# Designing a nanobody against an HxlR family transcriptional regulator

Target, a bacterial HxlR family transcriptional regulator: MSGTFELDHSRCPIEKTMHVIGGKWTFMILRDLFYGPKRFGELQNSLKGISPRTLSIRLKELEHEGIVLREIYSEIPPHVEYSLTEKGLSLRPIFDAMKNWGNAWDVLEMAEKK

Starting nanobody, with residues numbered sequentially: QVQLVESGGGSAQPGGSLRLSCAVSGSLSGLHRAGWFRQAPGKQRELVARIYAYYGITNYADSVKGRFTISRDNGWNTVYLQSNSLKPEDSAVYYCNVAKFIRGEAGVDHYWGQGTQVTVSS

Modelled complex:
């Protein structure tokens, strides 16, 4: 089947990736989880200004996308941990590239603290 | 598809040490974490320690913090539990555990060894 097709930006692989991991809170949750499993309260304390409701919604979205693994541990006391799935861990090269670029170009206030 | 065989159990005096080993064979594709659990007679199986493959971090039950250390070789062919300053309360059957990601799903499959007995004199 042949035809004239224009590239649809909604089908762009980069846009598809941004749909999943884009946004301030989603990106920050993923960044934190690359440093290890976290409980809800640990994520909330790390993500300055996030409400519990927003954090819960974002974690549920990431779980639905198969990026975040939510586990209940029946230790005493029982607790819930969030970690990255195999799919979530495969995002690491993207985060590494963003970190390297940010450090190399000193584009944000945070680089001034070094 | 993963087989786990524990060894290094036995008897110890209070304050003594034992080093448990878990030989891991089979496919480690999708390895999420390994751990040690224990079960005393009439008690539920409880987590002792775990180590995550990607993150390189460890977690310990409060009852063993500072006394037990989980580790592994570079290839994950052996997972260790160094058990120091042993107490009679540490007496139990110790089980090795591996959790692997389920391909295409958010979740893990668990694999268990047969267990090795640790007995600490009272």
């Amino acid at each position: 089947m042949s035809g004239t097709f224009e590239l649809d930006h909604s089908r762009c692989p980069i846009e598809k990736t941004m749909h999943v991991i884009g946004g301030k809170w989603t990106f920050m949750i993923l960044r934190d989880l690359f440093y290890g499993p976290k409980r809800f309260g640990e994520l909330q304390n790390s993500l300055k200004g996030i409400s519990p409701r927003t954090l819960s919604i974002r974690l549920k979205e990431l779980e639905h996308e198969g990026i975040v693994l939510r586990e209940i541990y029946s230790e005493i006391p029982p607790h819930v941990e969030y970690s990255l799935t195999e799919k979530g861990l495969s995002l690491r090269p993207i985060f590494d590239a963003m970190k390297n670029w940010g450090n190399a170009w000193d584009v944000l206030e945070m680089a001034e603290k070094k | 598809q993963v087989q786990l065989v524990e060894s290094g159990g036995g008897s110890a005096q209070p304050g003594g040490s034992l080093r448990l080993s878990c030989a891991v064979s089979g496919s480690l594709s999708g390895l999420h974490r390994a751990g040690w659990f224990r079960q005393a007679p009439g008690k539920q199986r409880e987590l002792v320690a775990r180590i995550y493959a990607y993150y390189g971090i460890t977690n310990y039950a409060d009852s063993v913090k500072g006394r037990f250390t989980i580790s592994r070789d570079n290839g994950w062919n052996t997972v260790y539990l160094q058990s120091n300053s042993l107490k009679p309360e540490d007496s139990a059957v110790y089980y090795c555990n591996v959790a692997k990601f389920i391909r295409g799903e958010a979740g893990v499959d668990h694999y268990w060894g047969q267990g090795t007995q640790v007995t600490v004199s009272s």

All structures and outcomes here come from computer predictions of the interface, not from measurements.

## The CDR2 tyrosines and their neighbours

What happens when the binder's CDR2 takes the change Y54Q? Predicted affinity is lower. Tyr54 rests against the target's Leu89 and hydrogen-bonds to its Arg92, whereas the glutamine variant cannot be placed reliably. Glutamine can still form hydrogen bonds, so the ring may be what is missed.

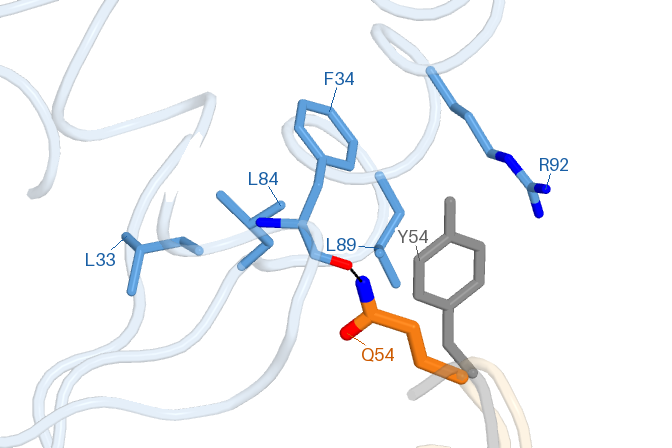
Y54Q near the target's Leu89 and Arg92, with the old side chain gray, the new one orange and target residues blue. These views use one predicted model apiece and draw its polar contacts as dashes; the discussion ignores those that don't recur across predictions.

How does the binder respond to H32V in CDR1 together with Y52I in CDR2? The pair is predicted to weaken binding sharply. His32 only grazes the target's Leu69, Glu71 and Ser83, but Tyr52 packs against Pro37 and hydrogen-bonds to Tyr73 and Glu81. The variant's position on the target is uncertain. Isoleucine has no hydroxyl for those bonds, although either change could be responsible.

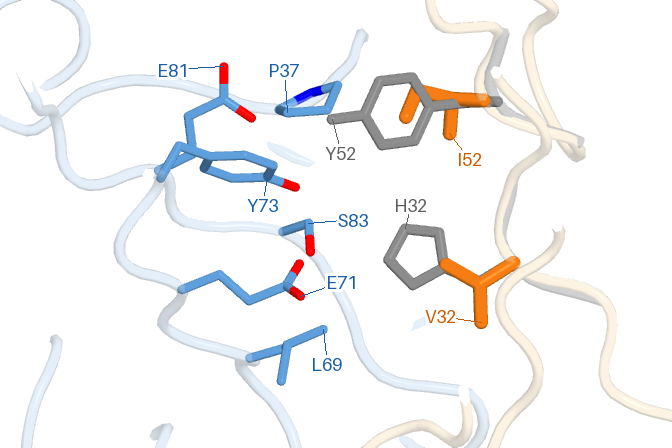
Y52I and H32V laid onto the earlier pose, near the target's Pro37, Leu69, Glu71, Tyr73 and Glu81.

What about Y55H in CDR2 with G107F in CDR3? This is a large predicted loss. Tyr55 lies against the target's Phe34, Gly36 and Pro37 and hydrogen-bonds to the backbone of Leu84, while Gly107 just brushes Leu69. No dependable binding geometry emerges for the variant. Histidine may be too short to reach that backbone, or phenylalanine too bulky at 107.

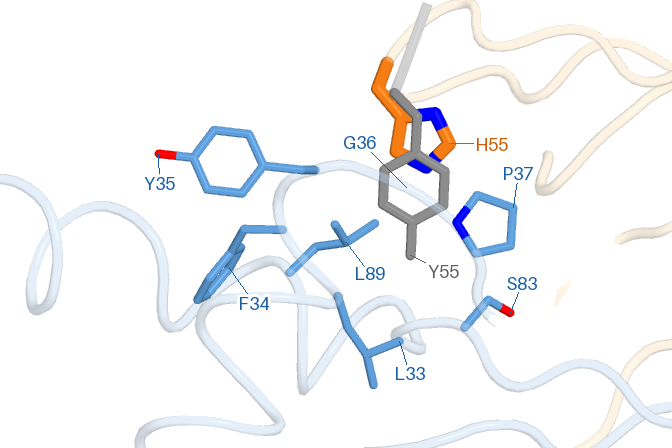
Y55H beside the target's Phe34, Gly36 and Pro37.

How does I57F, also in CDR2, compare with the baseline, the best design so far? It is expected to hurt. Ile57 skims the target's Tyr35, Gly36 and Pro37, and phenylalanine packs against all three. However, the binder's Tyr55 loses its Pro37 contact and its bond to Leu84, and Arg33 stops packing on the target's Tyr73. The larger ring seems to gain contacts at the expense of more useful ones.

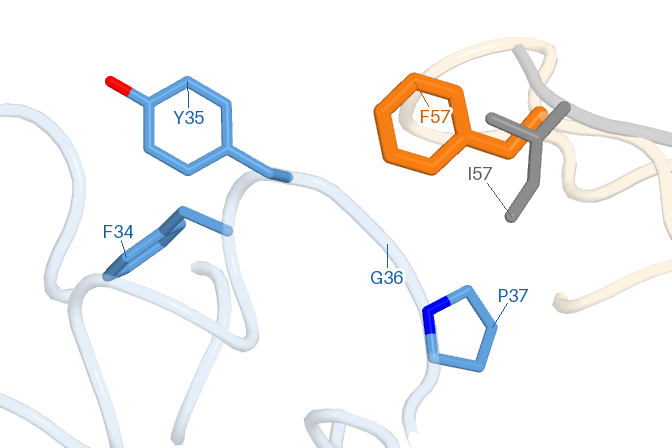
I57F beside the target's Tyr35, Gly36 and Pro37.

What follows from pairing Y55M with F101Q? Predicted affinity drops steeply. Phe101, in the binder's CDR3, normally covers the target's Thr85, Glu86 and Leu89, and the variant has no trustworthy placement. Two rings and the Tyr55 hydroxyl disappear together, probably removing much of the packing, but this round cannot divide the cost between them.

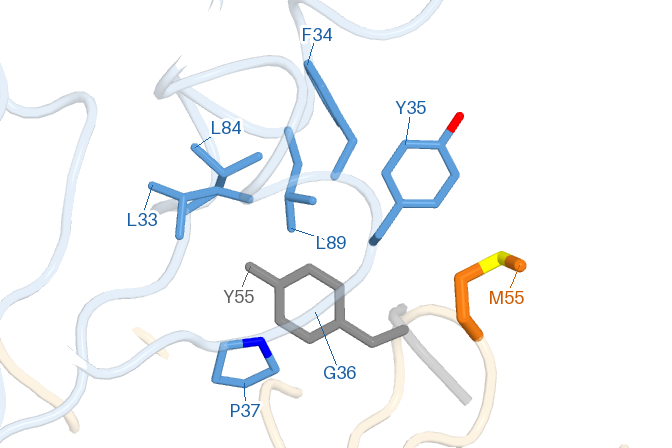
Y55M laid onto the earlier pose, near the target's Phe34, Pro37 and Leu84.

What does I57P do? It is predicted to weaken binding. Isoleucine's light contact with the target's Tyr35 to Pro37 gives way to a complex that cannot be modelled with confidence. Proline restricts the backbone and lacks an amide hydrogen, so it may distort CDR2.

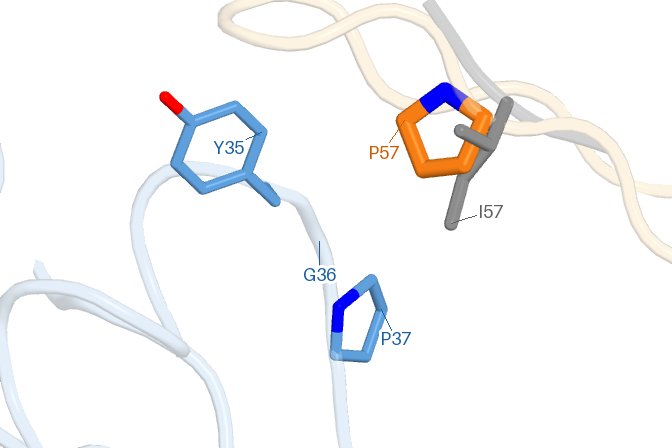
I57P near the target's Tyr35, Gly36 and Pro37.

How do Y55E and G107D fare together? They give a predicted loss. Glu55 keeps none of tyrosine's packing or its backbone bond, and only glances off the target's Arg92. Asp107 brushes Leu69, as glycine does. The binder's Arg103 gains a salt bridge to the target's Glu86, while Arg33 loses its packing on Tyr73. The new ion pair apparently cannot make up for what is lost.

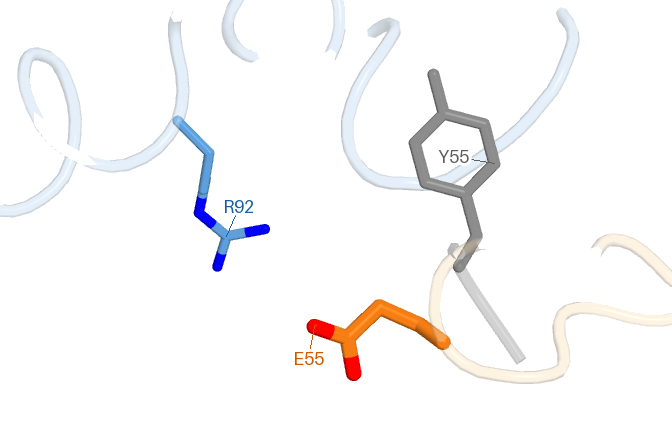
Y55E near the target's Arg92, with the old binder laid onto the new pose.

## CDR2 and CDR1 around the contact surface

What is the effect of T58I in CDR2? It is predicted to strengthen binding, and this design becomes the baseline. Neither threonine nor isoleucine makes a lasting contact with the target, so direct contacts do not explain the gain. An effect on the loop's shape is possible.

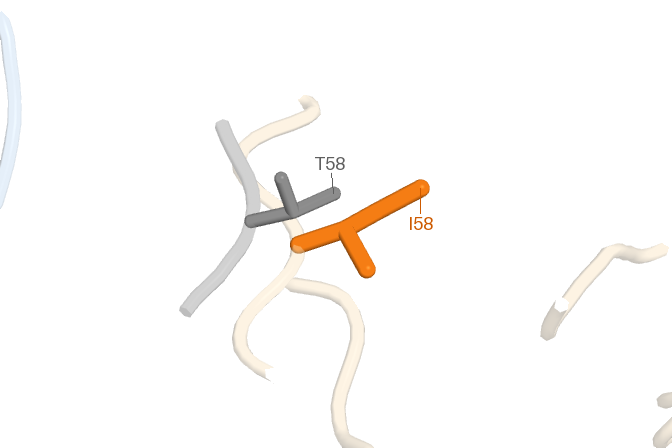
T58I, with no target residue close enough to draw.

With Ile58 in place, what does R33Q in CDR1 do? Predicted affinity is lower. Arg33 forms a salt bridge with the target's Glu71 and lies against Tyr73, while neutral glutamine hardly reaches either. The binder's His32 picks up contacts with Leu69 and Glu71, and its Arg50 gains a hydrogen bond to Tyr73 but loses a salt bridge to Glu75. This acidic stretch of the target seems to favor a long, positive side chain.

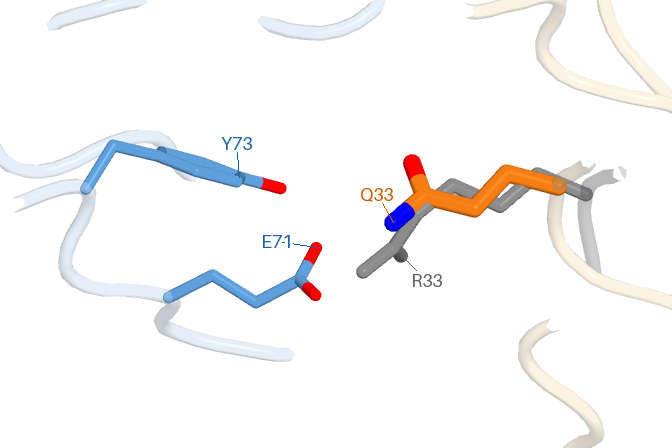
R33Q beside the target's Glu71 and Tyr73.

How does I57M compare? It is expected to hurt. Methionine packs against the target's Pro37, which isoleucine only skims, yet the closer contact brings no benefit. With phenylalanine and proline also predicted to lose, isoleucine's branched shape may simply suit this part of the loop.

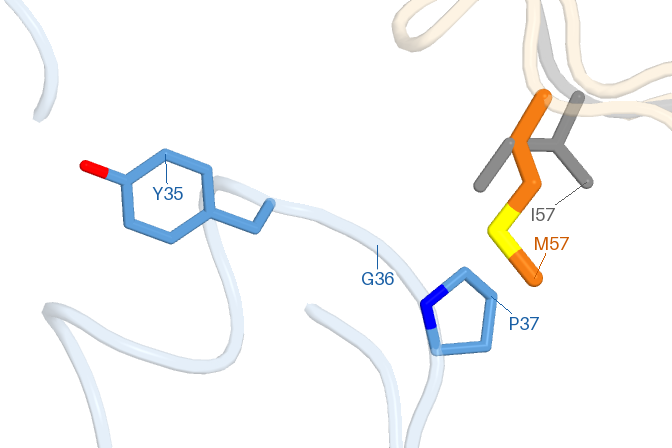
I57M near the target's Tyr35, Gly36 and Pro37.

What happens with Y54V? The result is a predicted loss. Valine keeps the contact with the target's Leu89 but cannot hydrogen-bond to Arg92. Set beside the glutamine round, this suggests that position 54 needs both a broad nonpolar face and a polar tip.

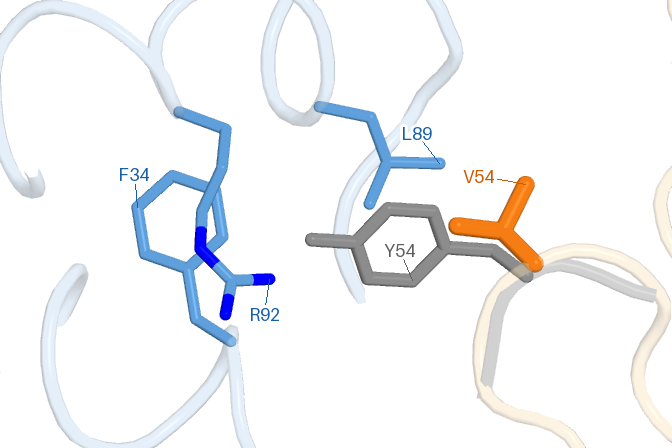
Y54V beside the target's Phe34, Leu89 and Arg92.

What comes of combining G30S in CDR1 with G107A in CDR3? Predicted affinity is higher, and both changes join the baseline. Gly30 scarcely meets the target's Glu86, whereas serine hydrogen-bonds to it. Ala107 brushes Leu69 just as glycine does. The new bond is a plausible cause, but replacing glycines can also stiffen loops, and neither change is tested alone.

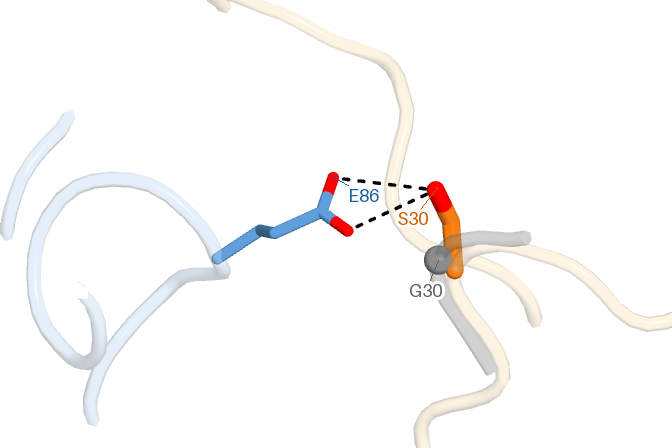
G30S beside the target's Glu86.

How does the binder fare with Y52D and Y55S? They are predicted to weaken binding greatly. Asp52 still packs on the target's Pro37 but loses the hydrogen bonds to Tyr73 and Glu81. Tyr55, which by now spans Phe34 to Pro37 and bonds to the backbones of Leu33 and Leu84, becomes a serine that only skims Gly36 and Pro37. The binder's Arg33 and Arg50 rearrange to form salt bridges with Glu81, giving up other contacts. Short polar side chains seem unable to match the tyrosines' reach, though the two effects cannot be separated.

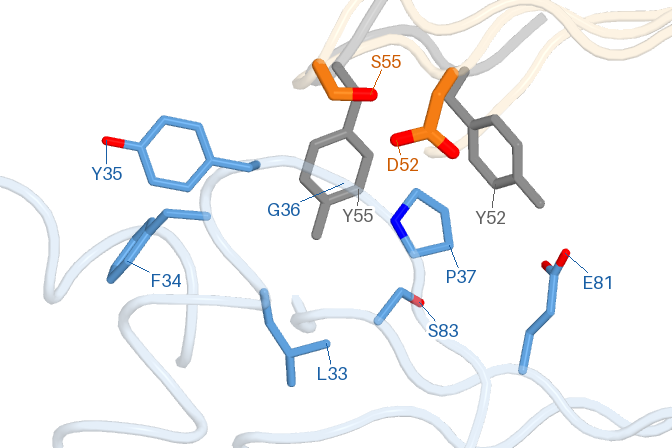
Y55S and Y52D near the target's Leu33 to Pro37 stretch and Glu81.

What does L28T in CDR1 do? Predicted affinity is essentially unchanged, and the baseline keeps Leu28. Neither side chain holds a contact with the target. The binder's His32 gains a hydrogen bond to the target's Ser83, with no evident benefit.

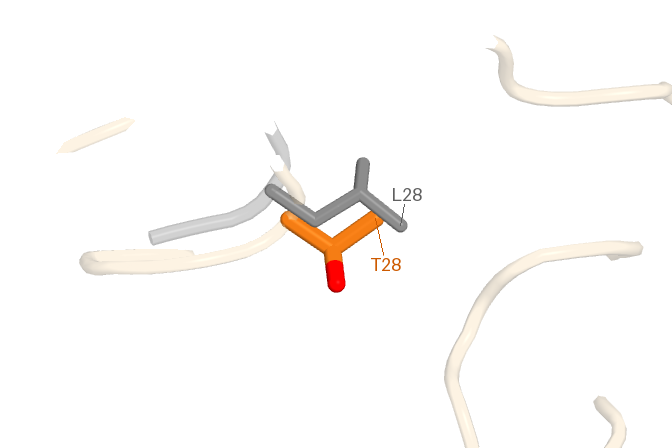
L28T, with no target residue within drawing range.

## Around the target's Glu71, Glu86 and Leu89

What is the outcome of H110D in CDR3? It is a predicted gain, and Asp110 enters the baseline. His110 lightly touches the target's Glu71, while aspartate has no stable target contact. The binder's His32 now packs against Leu69 and hydrogen-bonds to Glu71, and Arg33 loses its packing on Tyr73. The benefit may be indirect, through settling His32. Those same His32 contacts also appear with R33Q, however, so they do not guarantee a gain.

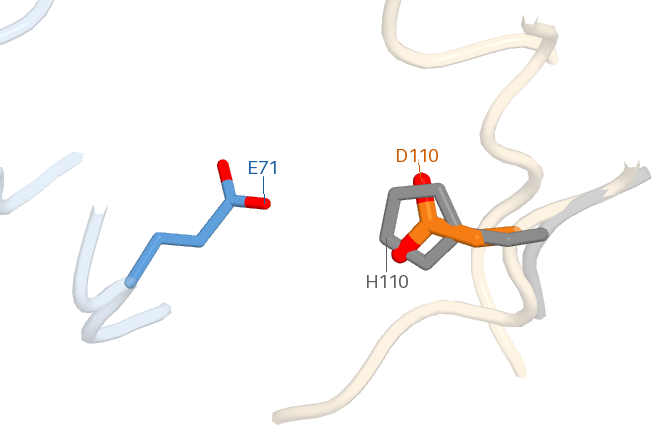
H110D near the target's Glu71.

How does Y54E fare? Predicted affinity is much lower. Glutamate still contacts the target's Leu89, but the hydrogen bond to Arg92 is gone and no salt bridge replaces it. A charge left unpaired against a leucine could explain such a large cost.

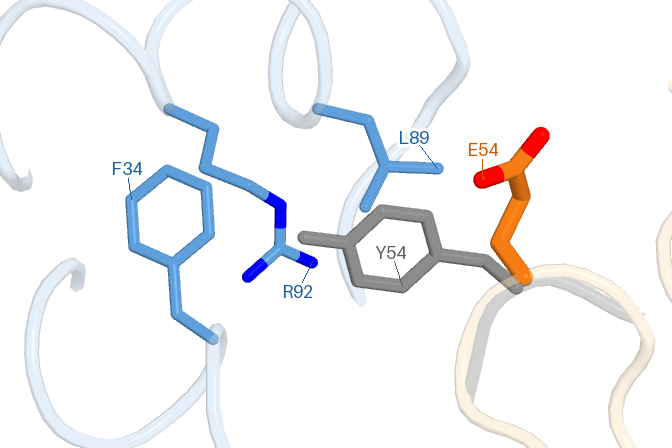
Y54E beside the target's Phe34, Leu89 and Arg92.

What about R33L together with Y54R? The pair is expected to hurt considerably. Leu33 gives up arginine's salt bridge to the target's Glu71 and its hydrogen bond to Tyr73, which it now only grazes. Arg54 packs against Glu86 and Leu89 and forms a salt bridge with Glu86, but the Arg92 bond is lost and the binder's Phe101 slips off Leu89. Both positions show predicted losses when altered alone in other ways, so both may contribute here.

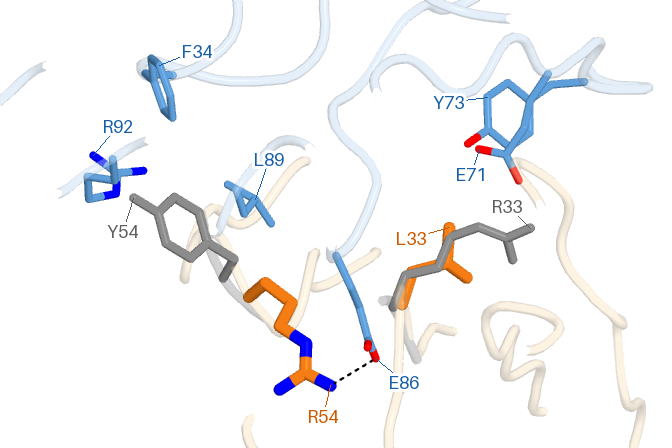
Y54R and R33L near the target's Glu71, Tyr73, Glu86, Leu89 and Arg92.

What does H32E in CDR1 do? It brings a large predicted loss. His32 rests on the target's Leu69 and hydrogen-bonds to Glu71, while the glutamate variant has no convincing docked position. Repulsion between the new carboxylate and Glu71 is a likely reason.

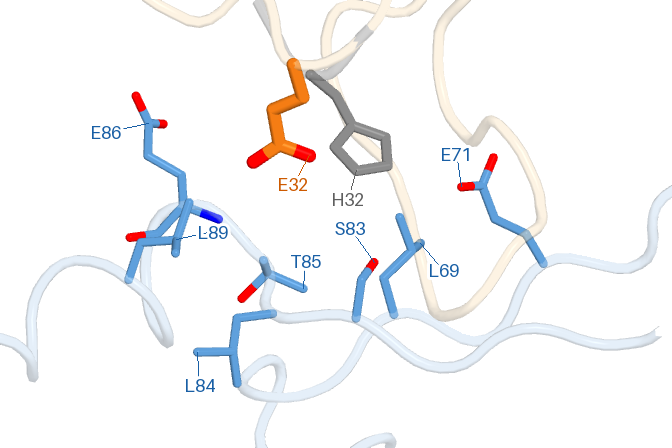
H32E laid onto the earlier pose, near the target's Leu69, Glu71 and Ser83.

## What this target wants from a binder

The best design carries G30S, T58I, G107A and H110D. Its interface is modelled with confidence, and its predicted affinity is far higher than that of the starting nanobody.

Its sequence: QVQLVESGGGSAQPGGSLRLSCAVSGSLSSLHRAGWFRQAPGKQRELVARIYAYYGIINYADSVKGRFTISRDNGWNTVYLQSNSLKPEDSAVYYCNVAKFIRGEAAVDDYWGQGTQVTVSS

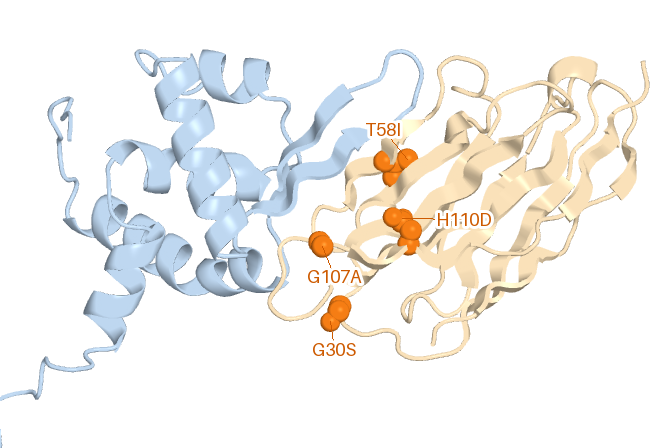
The whole final complex, with the target pale blue, the binder pale orange and side chains that differ from the start as orange spheres.

The predictions favor three tyrosines in the binder's CDR2, each combining ring packing with hydrogen bonding. Tyr52 meets the target's Pro37, Tyr73 and Glu81, and Tyr54 spans Leu89 and Arg92. Tyr55 lies along Phe34 to Pro37 and bonds to the backbones of Leu33 and Leu84. In CDR3, Phe101 covers Thr85, Glu86 and Leu89. The evidence is most direct for Tyr54, since the other three are only ever changed in pairs.

Facing the target's glutamates, the predictions favor positive charges and hydrogen-bond donors: Arg33 and His32 at Glu71, and probably Ser30 at Glu86. Arg50 pairs with Glu75, while the binder's Leu47, Ala106 and Val108 pack on Glu75, Glu63 and Leu69 respectively, though these four binder positions are untested. At the margins, the models prefer isoleucine at 57 and 58 and aspartate at 110, and accept a small alanine at 107.

The predictions argue against replacing the aromatic rings, removing the charge at 33, placing glutamate at 32 or 54, and putting phenylalanine, methionine or proline at 57. A new contact appears to offer little if it displaces those the interface already relies on.